Variants of an antibody Fv against a Rhynchospora X8 domain-containing protein

The target was an X8 domain-containing protein from Rhynchospora: MAYCNISFVIVLVSFLSGGTTRLINGESVQKTWCVAKPNVSETTLMNNIEFGCSKVNCSPIDQGGSCYEPDNYVAQASVVMNLYYQAAGGGSWDCDFGGTGLITTTDPSYGTCHYV

The starting Fv had heavy (HC) and light (LC) chains, each numbered sequentially: VH: EVQLLESGGGLVQPGGSLRLSCAASGFSFRYLAMSWVRQAPGKGLEWVSSISRDGGLIYYADSVKGRFTISRDNSKNTLYLQMNSLRAEDTAVYYCARLELDPVGGRRSIIVWGQGTTVTVSS VL: QAVLTQPASLSASPGASASLTCTLRSGISVGSQSIYWYQQKPGSPPQYLLRYYSDSDKQQGSGVPSRFSGSKDASANAGILLISGLQSEDEADYYCMIDQDYRLVFGGGTKLTVL

Here is the predicted structure of the unmutated complex.
């Protein structure tokens, strides 16, 4: 995944979302998150949740969790996909999810739901 | 920590019935498929039944089809196996199993096993 | 005509290697399957060891020593569990498994004896 090119192009937006950047050999390295792409089918989102919850602690999207709301598959899948992505080391392949993951440099956190 | 605790085993006569329960804790039960696997004394592992996270997909081994019913109550984090018309060959340790999905390959496997509950079908 | 065939027993010396085979019946290619391996000691439930699909798509179970590894022998249509540097604690029953859409198929198991 050509994340470095995206980081450079979107620097103003990513900067305002609280991302961190450091230079390595003159190239920026930036904090990234994994979220679901738009228009992913409900069935695929449910499978991504099932996979992620078998690998990481899904309590944030369970009832009473900080990311429970909104109670919809896109939001819940994105939280779980990112939990997996970060736990696996944050390589581009860790956000693939059969082509349904999107790497972002914009912090996707909202309300009480803080993405790791 | 993830735990699966089976209960409901015991001694039953042929033709009888038992209901096994599996209490799950330490994970979000409602998002995961589950299975029952059994092992007769001195024999190998035999898959019995699987159920999807919402109960919409259910599969049985041919040896139990029509006699056993798998179900789940996601509000109680509990998996069930209703066993009717029991036969001597159903004598086994019954394991509750949590299935894990590889989304790229679509394959499911057992990573977490329960401790098992013993069912003995004998006159 | 079992779907998965394993030898009933295998013996090996401490420090040696054991190669446990899991042969798929004709009609099912090992190349298209993830092969799952489980260890079971007397009186205990099975424990997950590892999964092997390819060198780039495999998984070691949590806490499973690196001396356990998976591979495939395409000419024999078989999955392979290799245990190197055998220790007495490796004496156990070993099962292979494949998943056919929620339907889990186990091999008959191999009893490994470490002499």
């Amino acid at each position: 995944m050509a994340y470095c090119n995206i980081s450079f192009v979107i620097v103003l937006v990513s900067f305002l979302s609280g991302g961190t950047t450091r230079l390595i050999n003159g190239e920026s390295v930036q904090k990234t998150w994994c979220v679901a792409k738009p228009n992913v089918s409900e069935t695929t989102l449910m499978n991504n949740i099932e996979f992620g919850c078998s690998k990481v602690n899904c309590s944030p999207i369970d009832q009473g969790g900080s990311c429970y709301e909104p109670d919809n598959y896109v939001a819940q899948a994105s939280v779980v996909m990112n939990l997996y992505y970060q736990a696996a080391g944050g390589g581009s392949w860790d956000c693939d999810f059969g082509g349904t993951g999107l790497i972002t440099t914009t912090d996707p956190s909202y309300g009480t739901c803080h993405y790791v | 920590e993830v735990q699966l605790l089976e209960s409901g085993g015991g001694l039953v006569q042929p033709g009888g019935s038992l209901r096994l329960s599996c209490a799950a804790s330490g994970f979000s039960f409602r998002y995961l498929a589950m299975s029952w696997v059994r092992q007769a004394p001195g024999k190998g592992l035999e898959w019995v039944s699987s159920i999807s996270r919402d109960g919409g997909l259910i599969y049985y081994a041919d040896s139990v089809k029509g006699r056993f019913t798998i179900s789940r109550d996601n509000s109680k984090n509990t998996l069930y196996l209703q066993m009717n018309s029991l036969r001597a060959e159903d004598t086994a340790v019954y394991y509750c199993a949590r299935l894990e999905l590889d989304p790229v390959g679509g394959r499911r496997s057992i990573i977490v096993w329960g401790q098992g509950t013993t069912v003995t079908v004998s006159s | 005509q079992a779907v998965l065939t394993q030898p009933a027993s295998l013996s090996a010396s401490p420090g040696a290697s054991a190669s446990l085979t899991c042969t798929l019946r004709s009609g099912i290619s090992v190349g298209s399957q993830s092969i799952y391996w489980y260890q079971q000691k007397p009186g205990s439930p099975p424990q997950y060891l590892l999964r092997y699909y390819s060198d780039s798509d495999k998984q070691q179970g949590s806490g499973v020593p690196s001396r356990f590894s998976g591979s495939k022998d395409a000419s024999a249509n078989a999955g392979i569990l290799l245990i190197s540097g055998l220790q007495s604690e490796d004496e156990a029953d070993y099962y292979c498994m494949i998943d056919q859409d929620y339907r889990l198929v186990f091999g008959g198991g191999t009893k490994l004896t470490v002499l």

All structures and effects were computed rather than measured, each effect by comparing predicted interfaces.

The first mutant carried HC S28N in CDR-H1, where the serine had hydrogen-bonded to target Asp62. Applied to the starting design, the swap was predicted to be binding-neutral and was not kept. The asparagine bonded to the backbone of target Cys53, Val56 and Cys58, but losses elsewhere, including the bond from HC Arg98 to target Ser54, may have offset this.

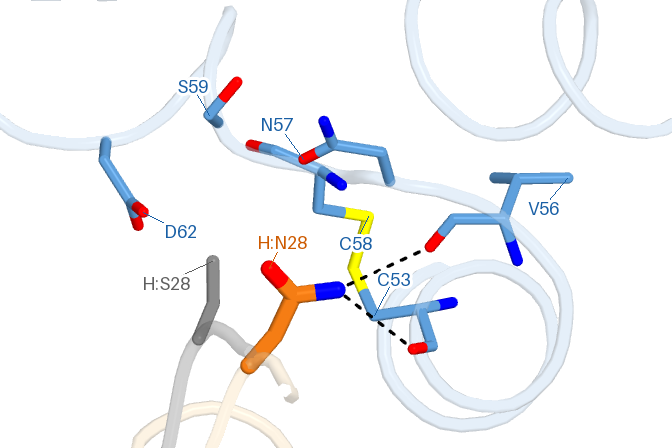
HC S28N, with the old side chain in gray, the new one in orange, and target residues including Cys53, Cys58 and Asp62 in blue. These views use one predicted model apiece and draw its polar contacts as dashes; the discussion ignores those that don't recur across predictions.

HC S28T added a methyl group to the same partner of target Asp62. Its effect on binding was modelled, and the call was neutral, so serine stayed. Threonine rested against target Cys58 and Asp62 without the hydrogen bond, suggesting that close packing could stand in for it.

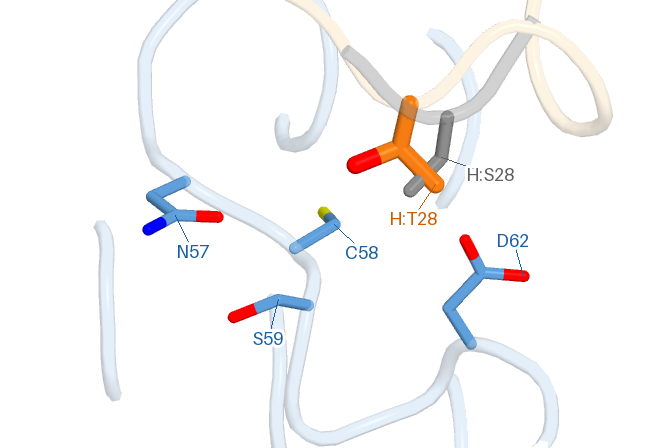
HC S28T beside target Cys58, Ser59 and Asp62.

HC L32N replaced a CDR-H1 leucine that lay against Glu50, Cys53 and Ser54 of a target helix. According to the model, it likely diminished binding, and it was dropped. No reliable pose emerged, but a polar amide plausibly covered the helix less well than leucine.

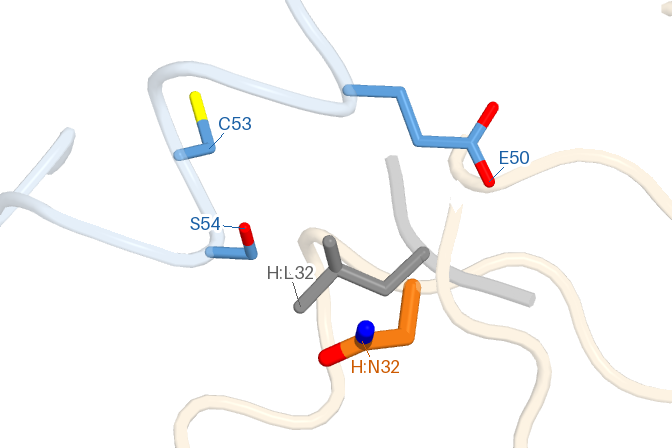
HC L32N beside target Glu50, Cys53 and Ser54.

The next mutant paired HC S28N, opposite target Asp62, with HC E100D in CDR-H3, where the glutamate had touched target Ser54 and formed a salt bridge with Lys55. When both were introduced, predicted binding held steady, and the starting design was retained. HC Asn28 bonded to target Asp62 and the backbone of Cys58 and Ser59, while HC Asp100 stayed against target Ser54 without the bridge.

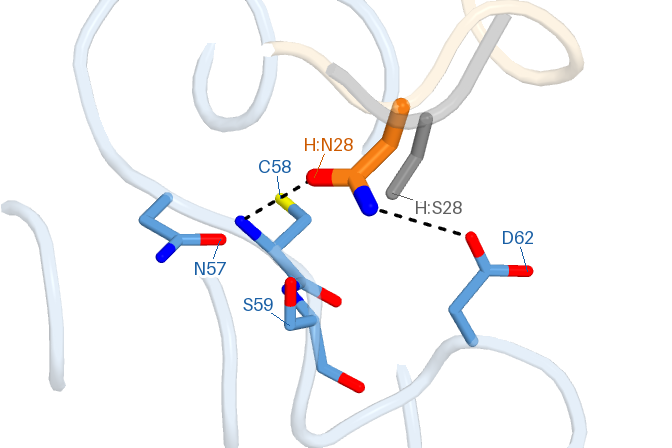
HC S28N in the double mutant, beside target Cys58, Ser59 and Asp62.

HC S28G removed the side chain that bonded to target Asp62. This variant was predicted to engage the target less strongly than the starting design and was set aside. It could not be placed with confidence, though glycine may have both given up the contact and loosened the loop.

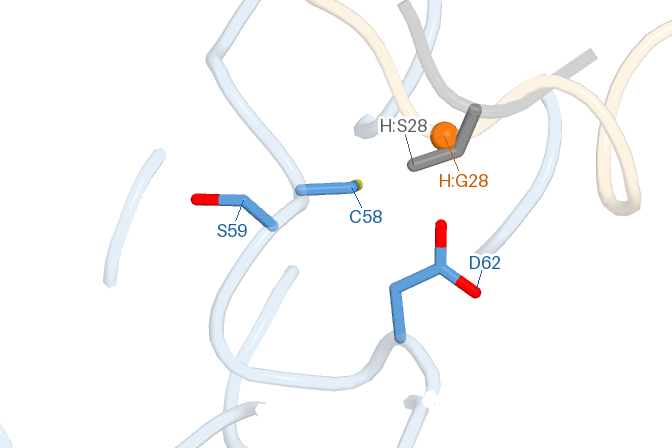
HC S28G beside target Cys58, Ser59 and Asp62.

HC E100D was then made alone, shortening the side chain that met target Ser54 and Lys55. Applied to the starting design, it favored binding in the model and gave the best design so far. The aspartate still touched target Ser54, but the salt bridge and the HC Arg98 hydrogen bond were lost, so the contacts did not explain the gain. By comparison, S28N appeared to have cancelled this benefit in the earlier pair.

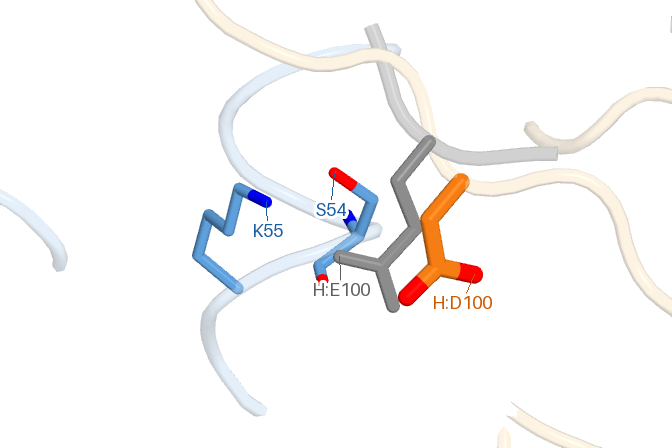
HC E100D beside target Ser54 and Lys55.

On this background, HC L101D replaced a leucine that lay against target Glu50 and Phe51 and bonded through its backbone to Ser54. The computed call on binding was strongly unfavorable, and leucine stayed. The pose was uncertain, but a carboxylate would probably be repelled by target Glu50 and make a poor neighbor for the Phe51 ring.

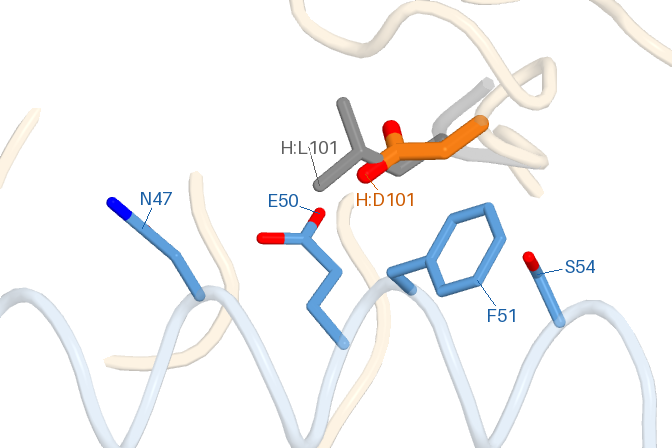
HC L101D beside target Glu50, Phe51 and Ser54.

HC S28Y put an aromatic ring in place of the serine bonded to target Asp62. From what the model said, it likely diminished binding greatly, and it was discarded. No dependable pose was found. Since asparagine and threonine had been tolerated, bulk was the likely problem.

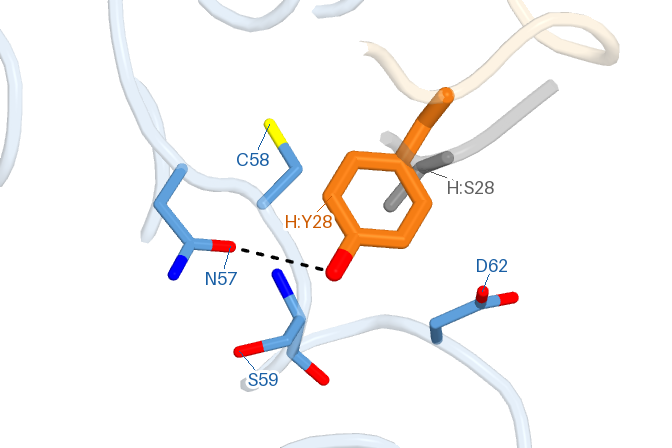
HC S28Y beside target Asn57, Cys58 and Asp62.

HC R30K altered a CDR-H1 arginine that only grazed target Asp62, Gln63 and Tyr68. When it was introduced into the best design so far, predicted binding declined, so arginine was retained. Lysine brushed only Asp62 and Gln63 of the target. Arginine's longer reach may have mattered, although such faint contacts were weak evidence.

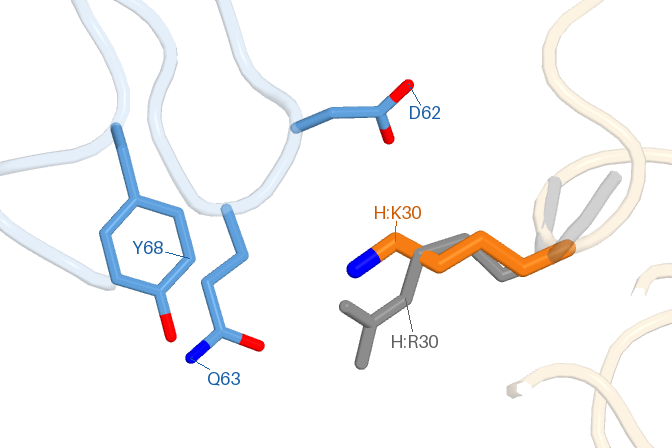
HC R30K beside target Asp62, Gln63 and Tyr68.

HC Y31M replaced a tyrosine that sat against target Ile49, Cys53 and Ile61 and hydrogen-bonded to the Ile61 backbone. The variant engaged the target less strongly in the model and was not kept. Methionine preserved the packing but not the bond, and HC Arg53 lost target Met46 and Glu50. New links from HC Arg30 to target Ile61 and Asp62 apparently did not compensate, suggesting that the site suited a ring bearing a hydroxyl.

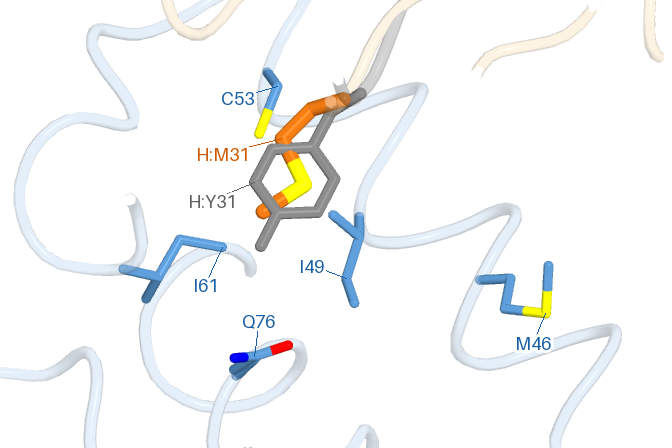
HC Y31M beside target Ile49, Cys53 and Ile61.

HC D102E and P103I were made together in CDR-H3, where the aspartate had formed a salt bridge with target Lys55 and the proline had leaned on Phe51. Applied to the best design so far, the pair favored predicted binding and was carried forward. Both new residues only skimmed the target, but HC Val104 now settled against target Phe51 and Phe97. The gain may have come from this hydrophobic contact, and neither swap could be credited alone.

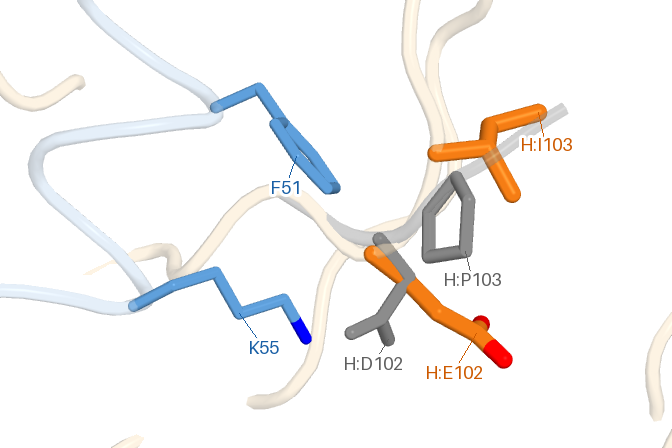
HC D102E and P103I beside target Phe51 and Lys55.

HC V104P changed that valine on target Phe51 and Phe97. It was evaluated for its effect on binding, and the predicted call was favorable, so it too was adopted. Proline held both rings, HC Ser28 and Tyr31 drew against target Asp62, and HC Arg98 regained its bond to the target Ser54 backbone. Proline probably stiffened the loop while still offering a nonpolar face.

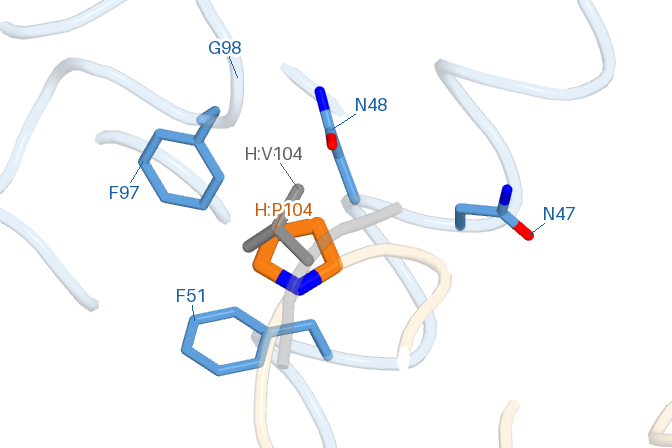
HC V104P beside target Asn47, Phe51 and Phe97.

HC E102F replaced a glutamate in light contact with target Phe51. The model indicated that it likely diminished binding, and glutamate stayed. The new ring merely grazed target Phe51 and Lys55. HC Ile103 took over from Leu101 on target Phe51, and CDR-H1 lost its packing against target Asp62, so the ring may have disturbed the fit while adding little.

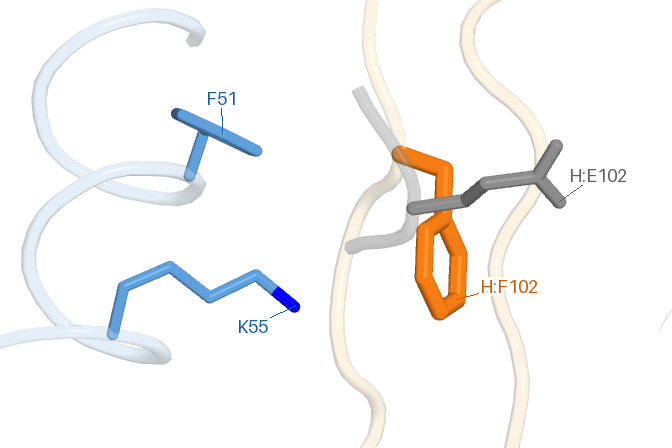
HC E102F beside target Phe51 and Lys55.

HC R98K and G105L altered the arginine bonded to the target Ser54 backbone and a glycine just touching target Asn47. When both were introduced, predicted binding declined sharply, and neither was kept. Lysine made no lasting contact, leucine only brushed target Asn47 and Gly98, and HC Ser28, Leu32 and Leu101 lost interactions. Either the shorter cation or the loss of a flexible glycine could have been responsible.

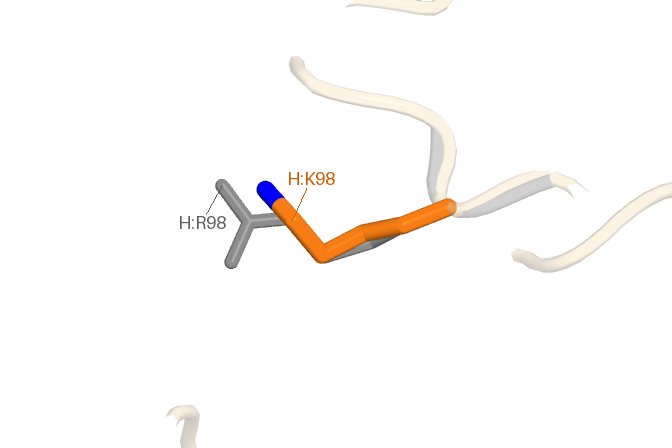
HC R98K, with the old binder laid onto the new pose and no target residue near enough to draw.

HC S28G and E102S changed the serine on target Asp62 and the glutamate at the edge of target Phe51. This variant was predicted to engage the target far less strongly than the best design so far and was dropped. HC Gly28 had no stable contact, while HC Ser102 remained peripheral. The binder shifted, with CDR-H2 gaining contacts on the helix as HC Tyr31 left target Ile49 and Ile61. This agreed with the earlier glycine mutant, though E102S may have contributed.

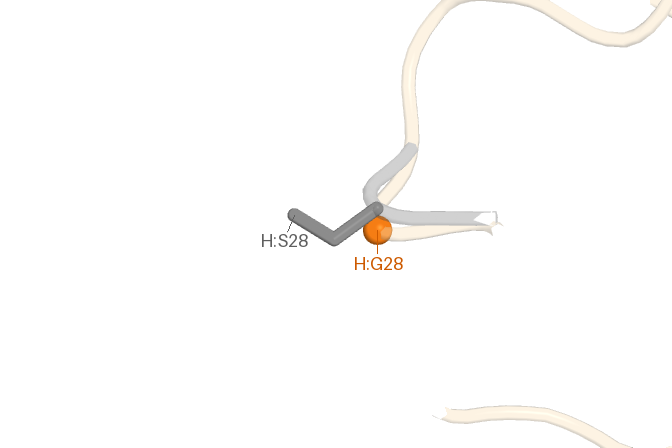
HC S28G, with the old binder laid onto the new pose and no target residue near enough to draw.

HC R53Q and G105K replaced a CDR-H2 arginine resting on target Met46 and the glycine near target Asn47. Applied to the best design so far, they were binding-neutral in the model and were not adopted. Glutamine skimmed target Met46 and Glu50, and lysine found no steady partner. New packing of HC Ile103 against target Phe51 and Phe97 may have balanced losses elsewhere.

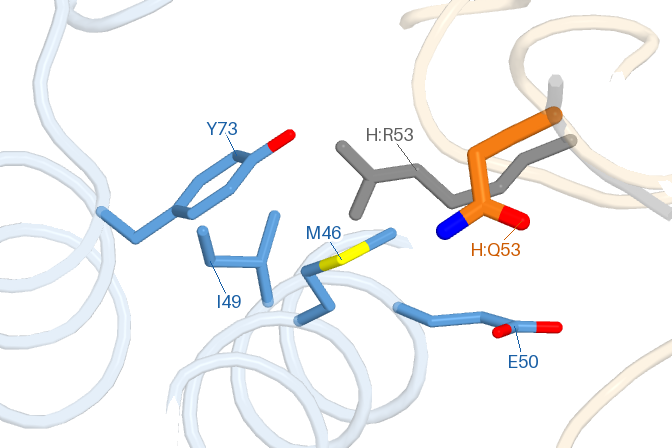
HC R53Q beside target Met46, Ile49 and Glu50.

HC L32R put a long, charged side chain where leucine had covered target Glu50, Cys53 and Ser54. The computed call on binding was strongly unfavorable, and leucine was retained. Arginine touched target Cys53 and bonded to its backbone but formed no salt bridge with Glu50, while HC Arg98 and Leu101 lost hydrogen bonds to the helix. Together with L32N, this suggested a need for a compact nonpolar residue.

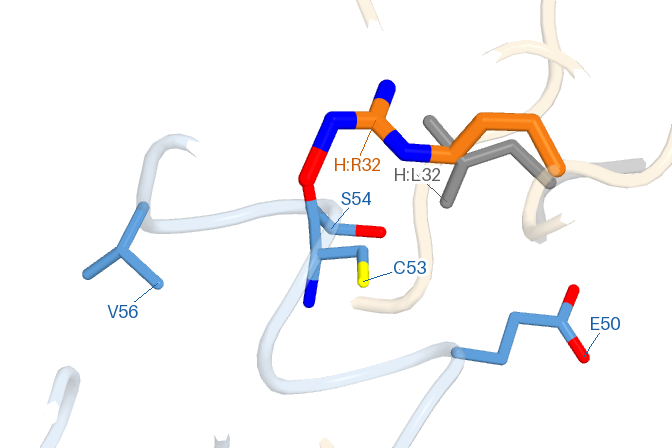
HC L32R beside target Glu50, Cys53 and Ser54.

The best design overall carried HC E100D, D102E, P103I and V104P, had a confidently modelled interface, and was predicted to bind far better than the start: VH: EVQLLESGGGLVQPGGSLRLSCAASGFSFRYLAMSWVRQAPGKGLEWVSSISRDGGLIYYADSVKGRFTISRDNSKNTLYLQMNSLRAEDTAVYYCARLDLEIPGGRRSIIVWGQGTTVTVSS VL: QAVLTQPASLSASPGASASLTCTLRSGISVGSQSIYWYQQKPGSPPQYLLRYYSDSDKQQGSGVPSRFSGSKDASANAGILLISGLQSEDEADYYCMIDQDYRLVFGGGTKLTVL

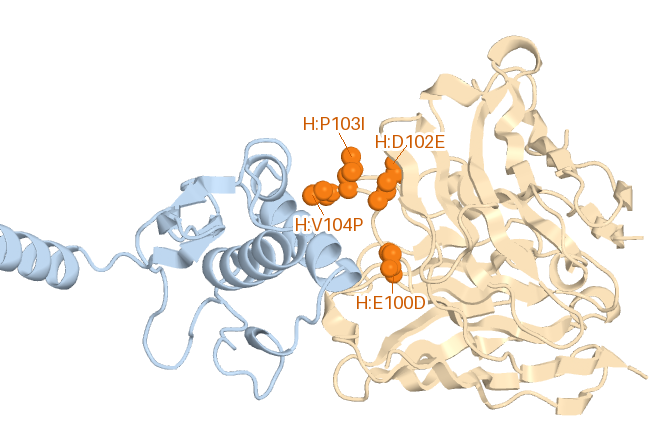
The final complex, with the target in pale blue, the binder in pale orange and the side chains that differ from the start as orange spheres.

The predictions favored an interface carried by the HC, with no LC contact evident. Along the target helix, they preferred tyrosine at HC 31, against target Ile49, Cys53 and nearby Ile61, and leucines at HC 32 and 101. Opposite target Asp62 they favored a small polar residue at HC 28 and arginine at HC 30, which formed a salt bridge in the final complex. In CDR-H3 they preferred the shorter acid at HC 100, Glu102 and Ile103 as a pair, and proline at HC 104 against target Phe51 and Phe97. HC Arg98 bonded to target Ser54 and HC Arg108 paired with target Glu50, though the former was never varied alone and the latter not at all.

The predictions disfavored polar or charged replacements for either leucine, glycine or a large ring at HC 28, methionine at HC 31 and phenylalanine at HC 102. Overall, they rewarded well-fitted nonpolar packing more consistently than added hydrogen bonds or salt bridges.